# Design review: a minibinder for a Clostridiaceae HEAT repeat protein

The binder covers a largely helical surface on a HEAT repeat domain-containing protein from a Clostridiaceae bacterium. Exposed isoleucine and phenylalanine side chains offer nonpolar packing there, among polar and charged neighbors.

Target sequence, possibly one domain of the protein: MFAVTVQKVEKWAQKKKINKLISKGLSSDNKEVRIAAISALGKCGDESAMHQLIGLLRDPDADIRCAVVEALGTMANPRSLEFVKQAMNNESDEKVREKAKWAVNQIREKIAKIEKE

The starting binder has 77 residues, with three helices and an acidic N-terminus. Helix 1 lies along the target, while helices 2 and 3 and the loops add further contacts.

Starting sequence: DDDDDDDDDDEAELERYAREQFLQVIDMVADLLENGKMSPEQYAAFKAGPGPNDPLYAWYRQRLEQAVERLLRRLAQ

Modelled complex:
């Protein structure tokens, strides 16, 4: 019995098991598990995690898209900016669009900090 | 049944899910480039970012580069 649970995702996040978060967390049929994995990946800052999250910007579930834009905003990697902007501009769900706007601002603030230093 | 069954098969299938997500990124990059929303300079910066040194990411990087090279060649005509 090895169903993926939110508790497993949290343990993988603490141990920085990025490949498990991607291969088993993001692929779960359980939405709460998927969201937990998305959040964990956003906090880790890994470049592979960023690319995986970008792929999920097109998820059919608005709750997933909202979690993804929030995770990308938390990560604030400058290389994700154009993808989050496109997601914001194409988004029909008001809650997701507002979160995407927040994420764009977070990424822009990170870029501004890098340019001053 | 057999608890010693081949978990490698399940792991390979789960890695296939991760590859499918990478393919979505490749499609998004191509779309942004084709529609003028991402410049070749922005793509170069995106591509140049650090990534894990593992076979899954290496596979992804190779596929991304191949797809973009074909696209840019077509757009230059």
């Amino acid at each position: 019995m090895f169903a993926v649970t939110v508790q497993k995702v949290e343990k993988w996040a603490q141990k920085k098991k990025i490949n498990k978060l991607i291969s088993k967390g993001l692929s779960s049929d359980n939405k709460e598990v998927r969201i937990a994995a998305i959040s964990a990946l956003g906090k880790c800052g890994d470049e592979s995690a960023m690319h995986q999250l970008i792929g999920l910007l097109r998820d059919p579930d608005a709750d997933i898209r909202c979690a993804v834009v929030e995770a990308l905003g938390t990560m604030a990697n400058p290389r994700s900016l154009e993808f989050v902007k496109q997601a914001m501009n194409n988004e029909s769900d008001e809650k997701v669009r507002e979160k995407a706007k927040w994420a764009v601002n977070q990424i822009r603030e990170k870029i501004a900090k890098i340019e001053k230093e | 049944d057999d608890d010693d069954d081949d978990d490698d098969d399940d792991e390979a299938e789960l890695e296939r899910y991760a590859r499918e997500q990478f393919l979505q990124v490749i499609d998004m990059v191509a779309d942004l480039l084709e529609n003028g929303k991402m410049s070749p300079e922005q793509y170069a910066a995106f591509k140049a970012g650090p990534g894990p040194n593992d076979p899954l990411y290496a596979w992804y990087r190779q596929r991304l580069e191949q797809a973009v090279e074909r696209l840019l060649r077509r757009l230059a005509q």

All structures and binding outcomes here are computational estimates, and none has been measured. Each step makes two substitutions in the best design so far and is compared with that design.

## 1. A18M and F46K

Binder A18, in helix 1, forms a backbone hydrogen bond with target Q52. F46, in helix 2, rests against target H51, R79 and F83.

Computed binding goes down sharply, and the starting design stays. The variant cannot be placed reliably on the target. Trading an aromatic ring for a charge beside target F83 may be costly, and methionine may crowd position 18, but the two effects cannot be separated.

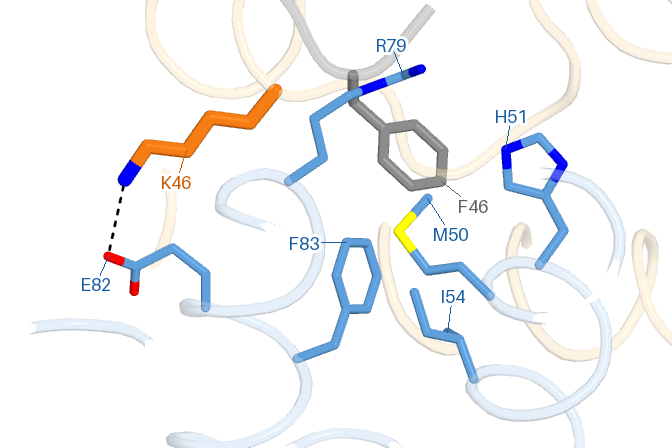
F46K near target H51, I54, R79 and F83, with the old side chain in gray, the new one in orange and target residues in blue. The close-ups each come from a single predicted structure, whose polar contacts are dashed; the text follows the consensus of the predictions, so the two can differ.

## 2. Q24A and Y60I

In helix 1, Q24 lies over target G55. Y60, in helix 3, both leans on target H51 and hydrogen-bonds to it.

The calculation strongly disfavors the pair, which is dropped. No dependable bound arrangement emerges. Isoleucine lacks tyrosine's ring and hydroxyl, and alanine would cover less of the glycine surface, so either could be responsible.

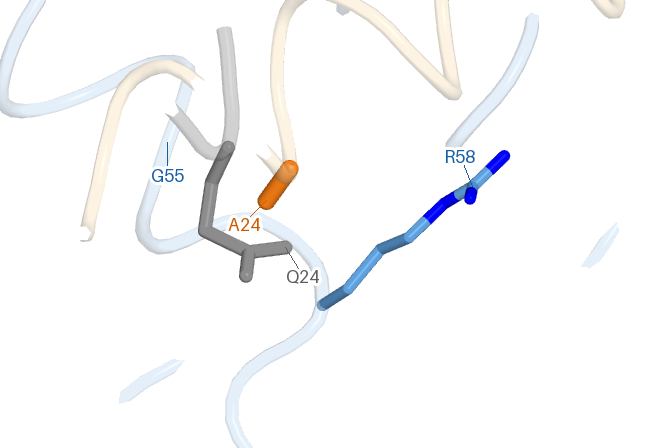
Q24A beside target G55 and R58.

## 3. A18I and Y57Q

These substitutions replace A18, whose backbone bonds with target Q52, and Y57, a helix 3 residue that sits against target S48.

The variant is a far poorer predicted binder and is set aside. I18 reaches target I22 but loses the bond to Q52, and Q57 makes no lasting contact. Binder Q42 also lets go of target E82. The new nonpolar contact apparently cannot make up for these losses.

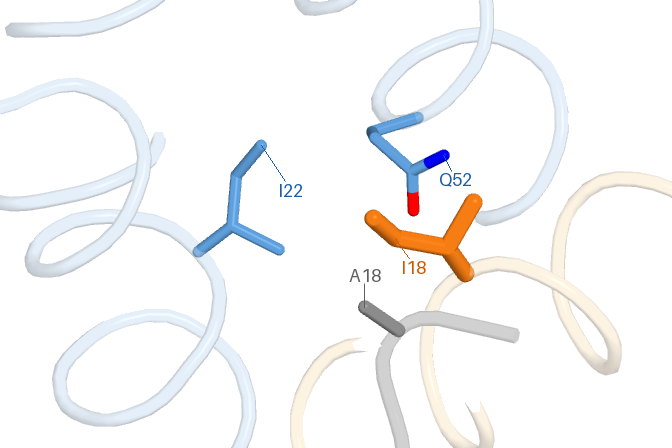
A18I with target I22 and Q52.

## 4. L32H and P50W

L32, late in helix 1, nestles against target F83 and Q86. Loop residue P50 only grazes target E47 and R79.

Computed binding goes down, so neither is kept. H32 retains leucine's partners, and W50 merely brushes target H51. Binder K37 gains contact with target Q86 and Y57 bonds to the backbone of target S48, but F46 leaves target R79. Polar histidine may suit the F83 ring less than leucine does, though the tryptophan could also contribute.

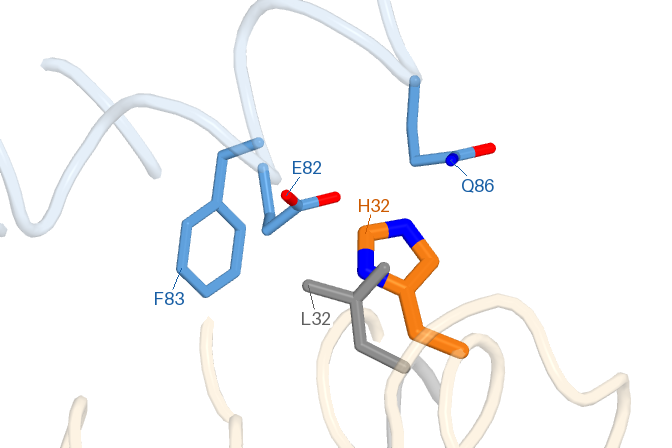
L32H next to target E82, F83 and Q86.

## 5. L32Y and Y60R

Tyrosine replaces the leucine touching target F83 and Q86, while arginine replaces the tyrosine bonded to target H51.

This combination is computed to be unfavorable, and the starting design remains. Both new residues keep the old packing partners, but R60 makes no hydrogen bond to H51, and binder D27 loses its salt bridge to target R58. These polar losses may outweigh new contacts from binder V25 to target F83 and from binder K37 to target Q86.

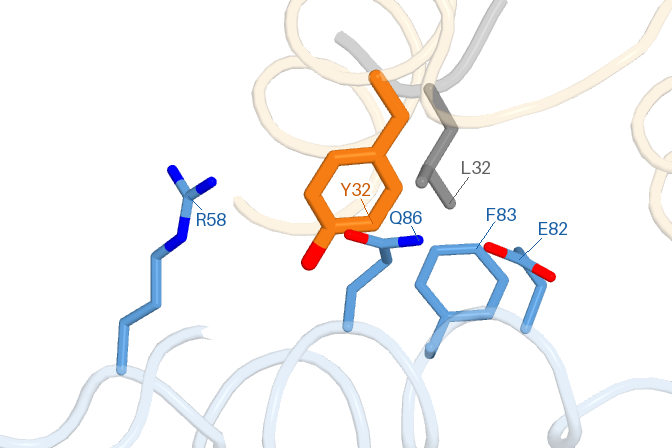
L32Y with target R58, E82, F83 and Q86.

## 6. L14Q and Y57H

L14, in helix 1, contacts target S23, and Y57 contacts target S48.

Computed binding falls steeply, and the pair is discarded. Q14 still meets S23, whereas H57 has no stable partner and binder Q42 stops packing against target E82. As in step 3, a smaller residue at 57 loses S48, which suggests that tyrosine's reach matters, although neither step isolates it.

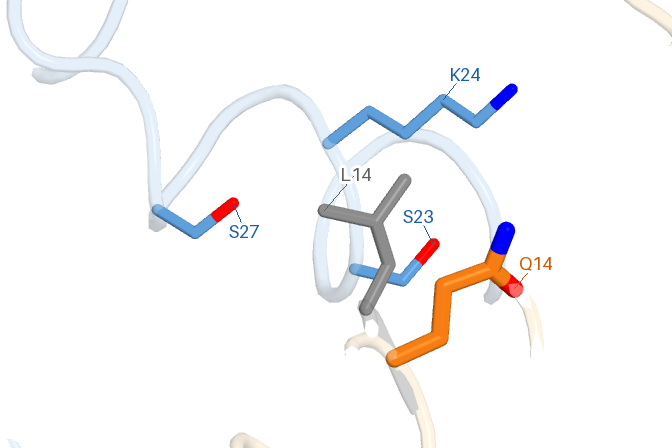
L14Q near target S23, K24 and S27.

## 7. D1S and P50A

D1, at the binder's N-terminus, has no consistent contact with the target. P50 skims target E47 and R79 from its loop.

The variant is a better predicted binder and becomes the best design so far. S1 stays free, and A50 lightly touches target H51. Hydrogen bonds appear elsewhere, from binder Y17 to target R34 and from binder Q24 to target R58, while Q42 leaves target E82 and F46 leaves target R79. Removing proline may let the loop relax and the binder settle differently, but the direct contacts do not explain the gain.

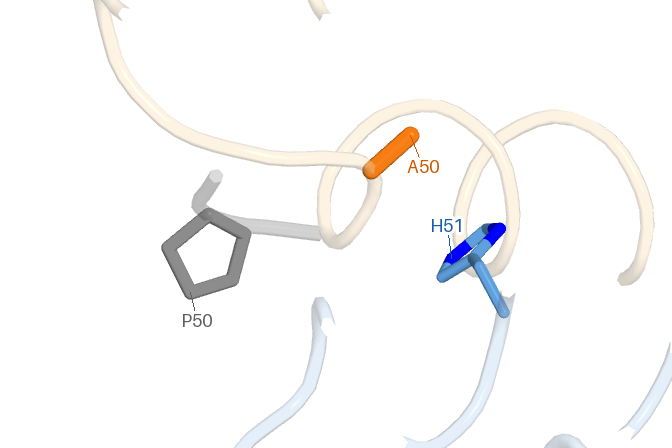
P50A near target H51, with the old binder laid onto the new pose.

## 8. M28S and Y60L

In the design now carrying S1 and A50, M28 of helix 1 spans target I54, G55, R58 and F83. Y60 still packs against and bonds to target H51.

The substitutions are computed to be highly unfavorable and are not retained. The prediction gives no trustworthy complex. Serine probably leaves the nonpolar patch underfilled, and leucine cannot supply tyrosine's hydrogen bond.

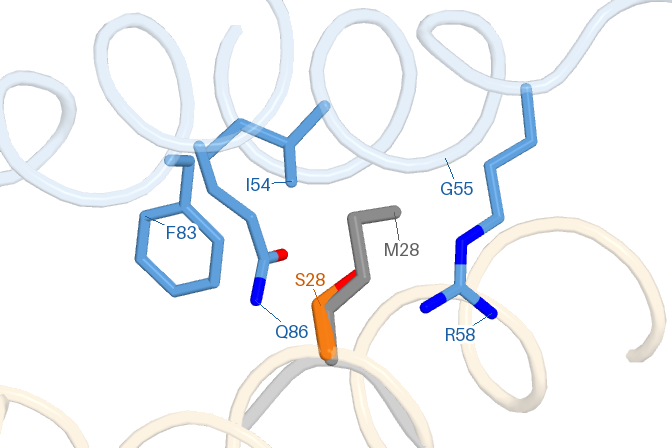
M28S among target I54, G55, R58 and F83, with the variant laid onto the earlier design's pose.

## 9. D10V and Q21K

Both positions belong to helix 1, where D10 forms a salt bridge with target K24 and Q21 lies against target L56.

The result is a much poorer predicted binder, so the step 7 design stands. Its placement on the target is uncertain. Valine removes a charge pair, and lysine would bring a charge up against a leucine; either might upset docking.

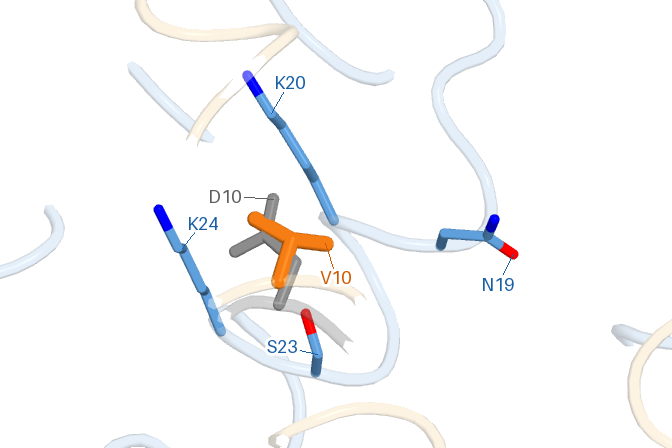
D10V with target N19, K20, S23 and K24.

## 10. D10M and M28W

Methionine takes the place of the aspartate paired with target K24. Tryptophan replaces the methionine covering target I54, G55, R58 and F83.

Computed binding drops a long way, and both are rejected. With no reliable complex to inspect, the cause is open: the missing charge may matter, or the rigid indole may not fit where flexible methionine does.

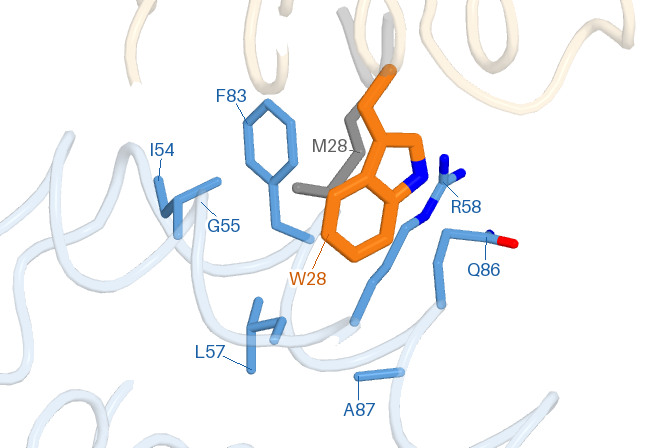
M28W among target I54, G55, L57, R58 and F83.

## 11. Q24E and V29I

Q24 covers target G55 and hydrogen-bonds to target R58. Further along helix 1, V29 touches target F83.

The calculation disfavors this variant, leaving the best design so far unchanged. I29 still meets F83, but E24 only grazes G55 and R58, forming no salt bridge despite its charge. Binder Y17 gains target I22 while losing hydrogen bonds to target R34 and the L26 backbone, and Q21 leaves target L56. A small shift of helix 1 could account for this.

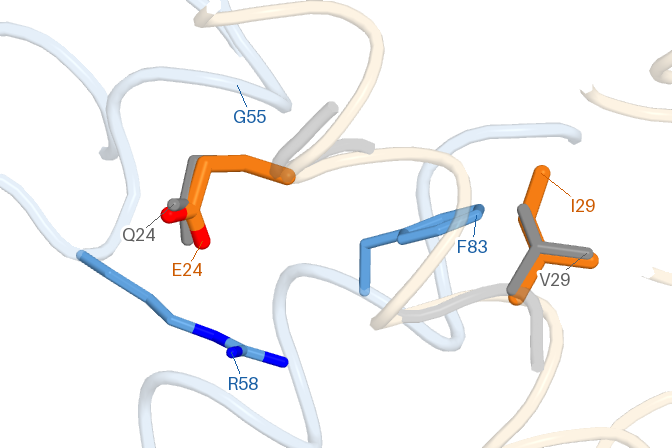
Q24E and V29I with target G55, R58 and F83.

## 12. M38Y and A50L

Both are loop positions. M38 rests on target F83, and A50 just reaches target H51.

Computed binding is about the same, and the pair is not adopted. Y38 lies against target E82 instead, while L50 remains marginal. Binder Y17 again trades its hydrogen bonds for target I22, Q21 gains target Q52 and G55, and F22 loses Q52. These changes plausibly cancel.

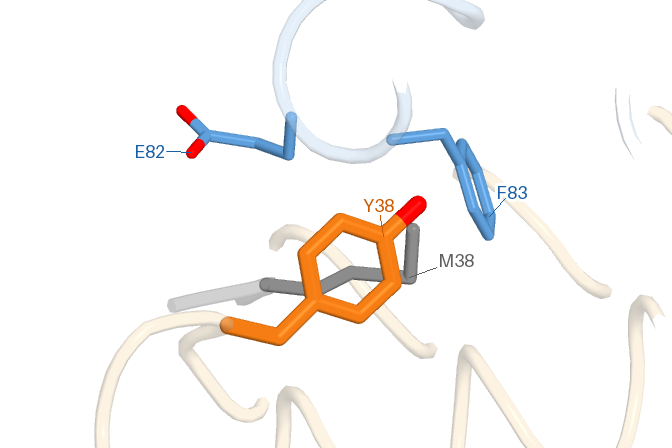
M38Y beside target E82 and F83.

## 13. D10L and F22H

This step alters D10, the salt-bridge partner of target K24, and F22, which presses on target Q52 from helix 1.

The pair is heavily disfavored by the calculation and goes no further. No convincing binding mode is found. Every nonpolar replacement of D10 has fared this way, hinting that its charge matters, but each comes with another interface substitution, here a smaller, more polar ring at 22.

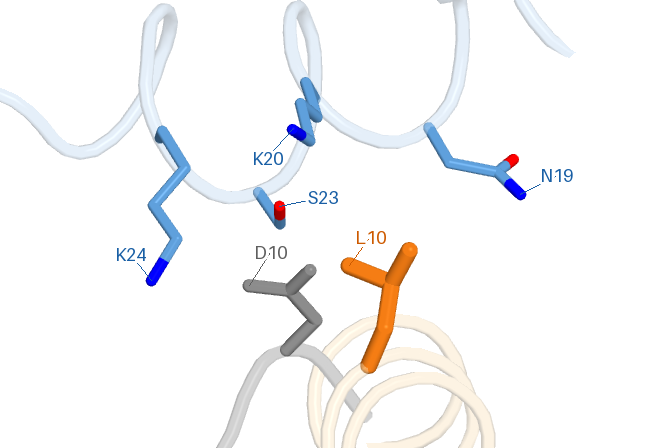
D10L near target N19, K20, S23 and K24.

## 14. Y17H and K37R

Y17, in helix 1, covers target L26 and S27 and hydrogen-bonds to target R34 and the L26 backbone. Loop residue K37 has only glancing contact with target E82.

The calculation finds little difference, so the step 7 design stays. H17 keeps only S27, R37 still skims E82, and binder D3 gains a salt bridge to target K11. Tyrosine's hydrogen bonds may be worth little, or the new bridge may offset their loss.

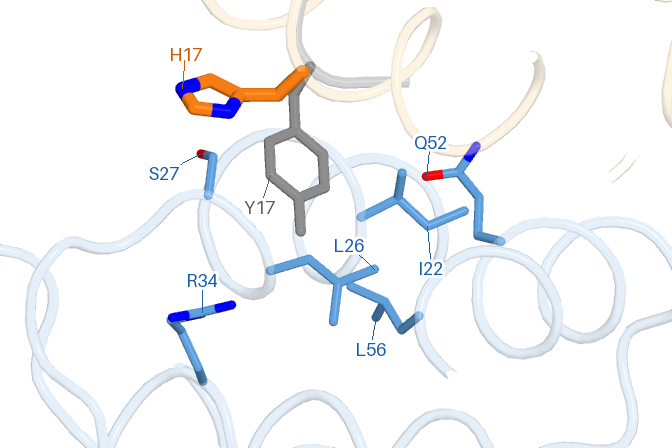
Y17H with target I22, L26, S27 and R34.

## 15. N35Q and G49S

N35, at the end of helix 1, has no regular target partner. G49, in helix 2, sits at the edge of contact with target E47 and H51.

Computed binding goes up, and both substitutions are carried forward. S49 packs against E47 and hydrogen-bonds to H51 through both backbone and side chain, while Q35 only brushes target Q86. Binder Y17 exchanges its hydrogen bonds for contact with target I22. Serine is the likelier contributor, since its small hydroxyl suits a nearby histidine, but it is not tested alone.

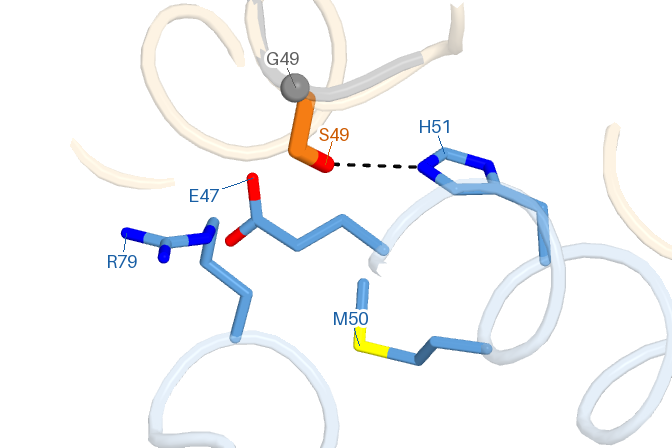
G49S near target E47, M50, H51 and R79.

## 16. Y17I and Q24N

In the step 15 design, Y17 lies across target I22, L26 and S27, and Q24 makes only faint contact with target G55 and R58.

The calculation favors this variant, which becomes the best design so far. I17 keeps I22 and S27. N24 packs against G55 and R58 and hydrogen-bonds to the G55 backbone, and binder Q21 also reaches G55. The shorter amide seems well matched to the backbone that glycine leaves exposed, and isoleucine may suffice where tyrosine was only packing. Their shares of the gain are unknown.

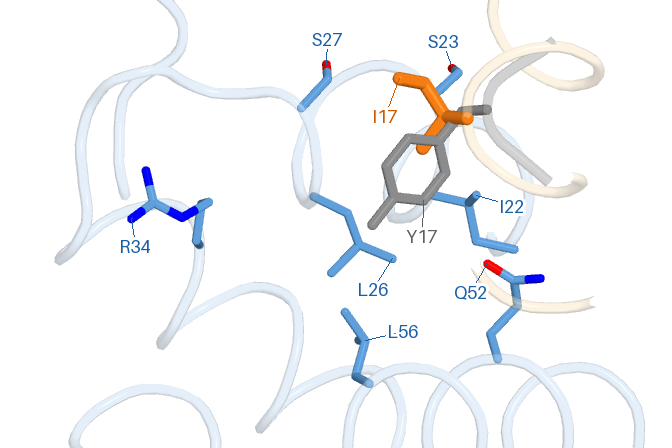
Y17I with target I22, S23, L26 and S27.

## 17. K37R and E69A

K37 lightly contacts target E82 from its loop, and E69, in helix 3, has no persistent target contact.

The variant is a comparable predicted binder and is not kept. R37 forms a salt bridge with E82 but also approaches the like charge of target K85. A69 remains uninvolved, and binder D7 loses its bridge to target K20. The new attraction is probably offset by the repulsion and the lost pair.

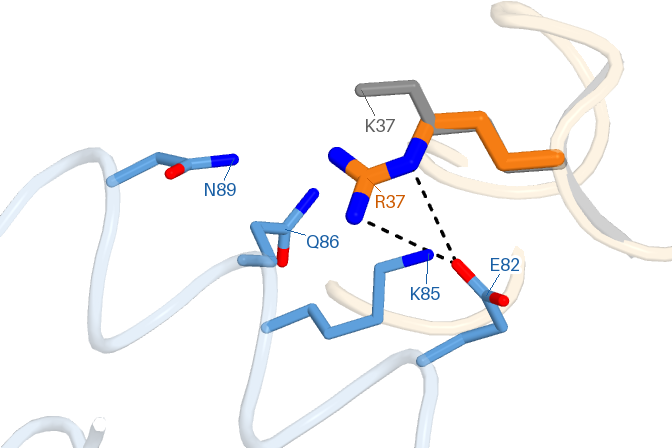
K37R beside target E82, K85, Q86 and N89.

## 18. D27E and Q66R

D27, in helix 1, pairs with target R58, whereas Q66, in helix 3, has no settled partner on the target.

Computed binding hardly moves, and the step 16 design is retained. E27 preserves the salt bridge, R66 stays off the interface, and binder D7 again loses target K20. The flexible target arginine apparently accommodates either length of acid.

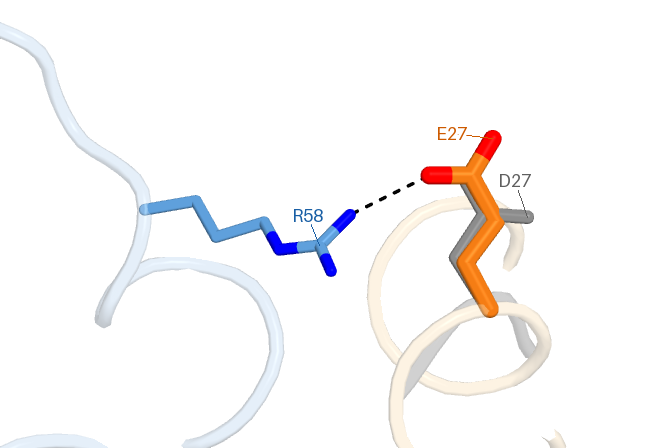
D27E with target R58.

## The resulting design

The best design overall comes from step 16 and carries D1S, Y17I, Q24N, N35Q, G49S and P50A. It is a far better predicted binder than the start, and its interface is modelled with confidence.

Final sequence: SDDDDDDDDDEAELERIAREQFLNVIDMVADLLEQGKMSPEQYAAFKASAGPNDPLYAWYRQRLEQAVERLLRRLAQ

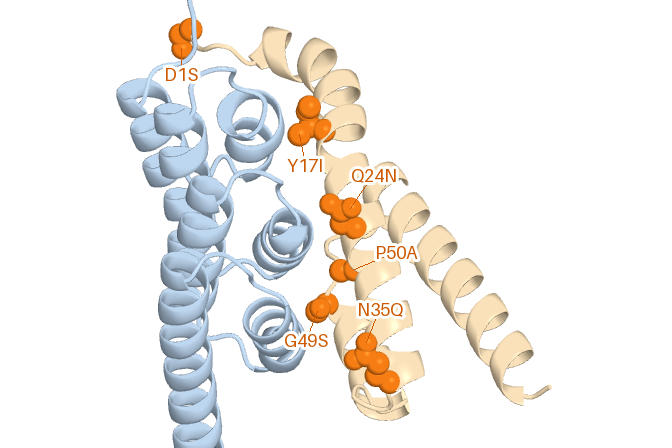
The whole final complex, with the target in pale blue, the binder in pale orange and side chains that differ from the start as orange spheres.

## What this target wants

Because substitutions come in pairs, preferences at single positions are inferences. The predictions favor a nonpolar center over target I54 and F83, supplied by binder V25, M28, V29, L32, M38 and F46. They support keeping methionine at 28, leucine at 32 and phenylalanine at 46. Earlier in helix 1, they favor nonpolar L14 and I17 against target I22, with small A18, neutral Q21 and aromatic F22 around target Q52.

Around that center, the favored design uses well-placed polar groups: asparagine at 24 for the backbone of target G55, serine at 49 and tyrosine at 60 for target H51, and tyrosine at 57 to reach target S48. Acids at 10, 27 and 31 meet positive charges, the first at target K20 and K24 and the others at target R58. Alanine at 50 accompanies a computed gain, and positions 37, 38, 66 and 69 appear to tolerate the substitutions tried.

The predictions argue against nonpolar residues at 10, extra bulk at 18, much smaller or larger residues at 28, rings at 32, and removal of either tyrosine at 57 or 60. Placing a charge near an opposite one brings no computed gain at 24 or 37. What the calculation favors is intact nonpolar packing, bordered by short polar side chains that can hydrogen-bond to target H51 and the G55 backbone.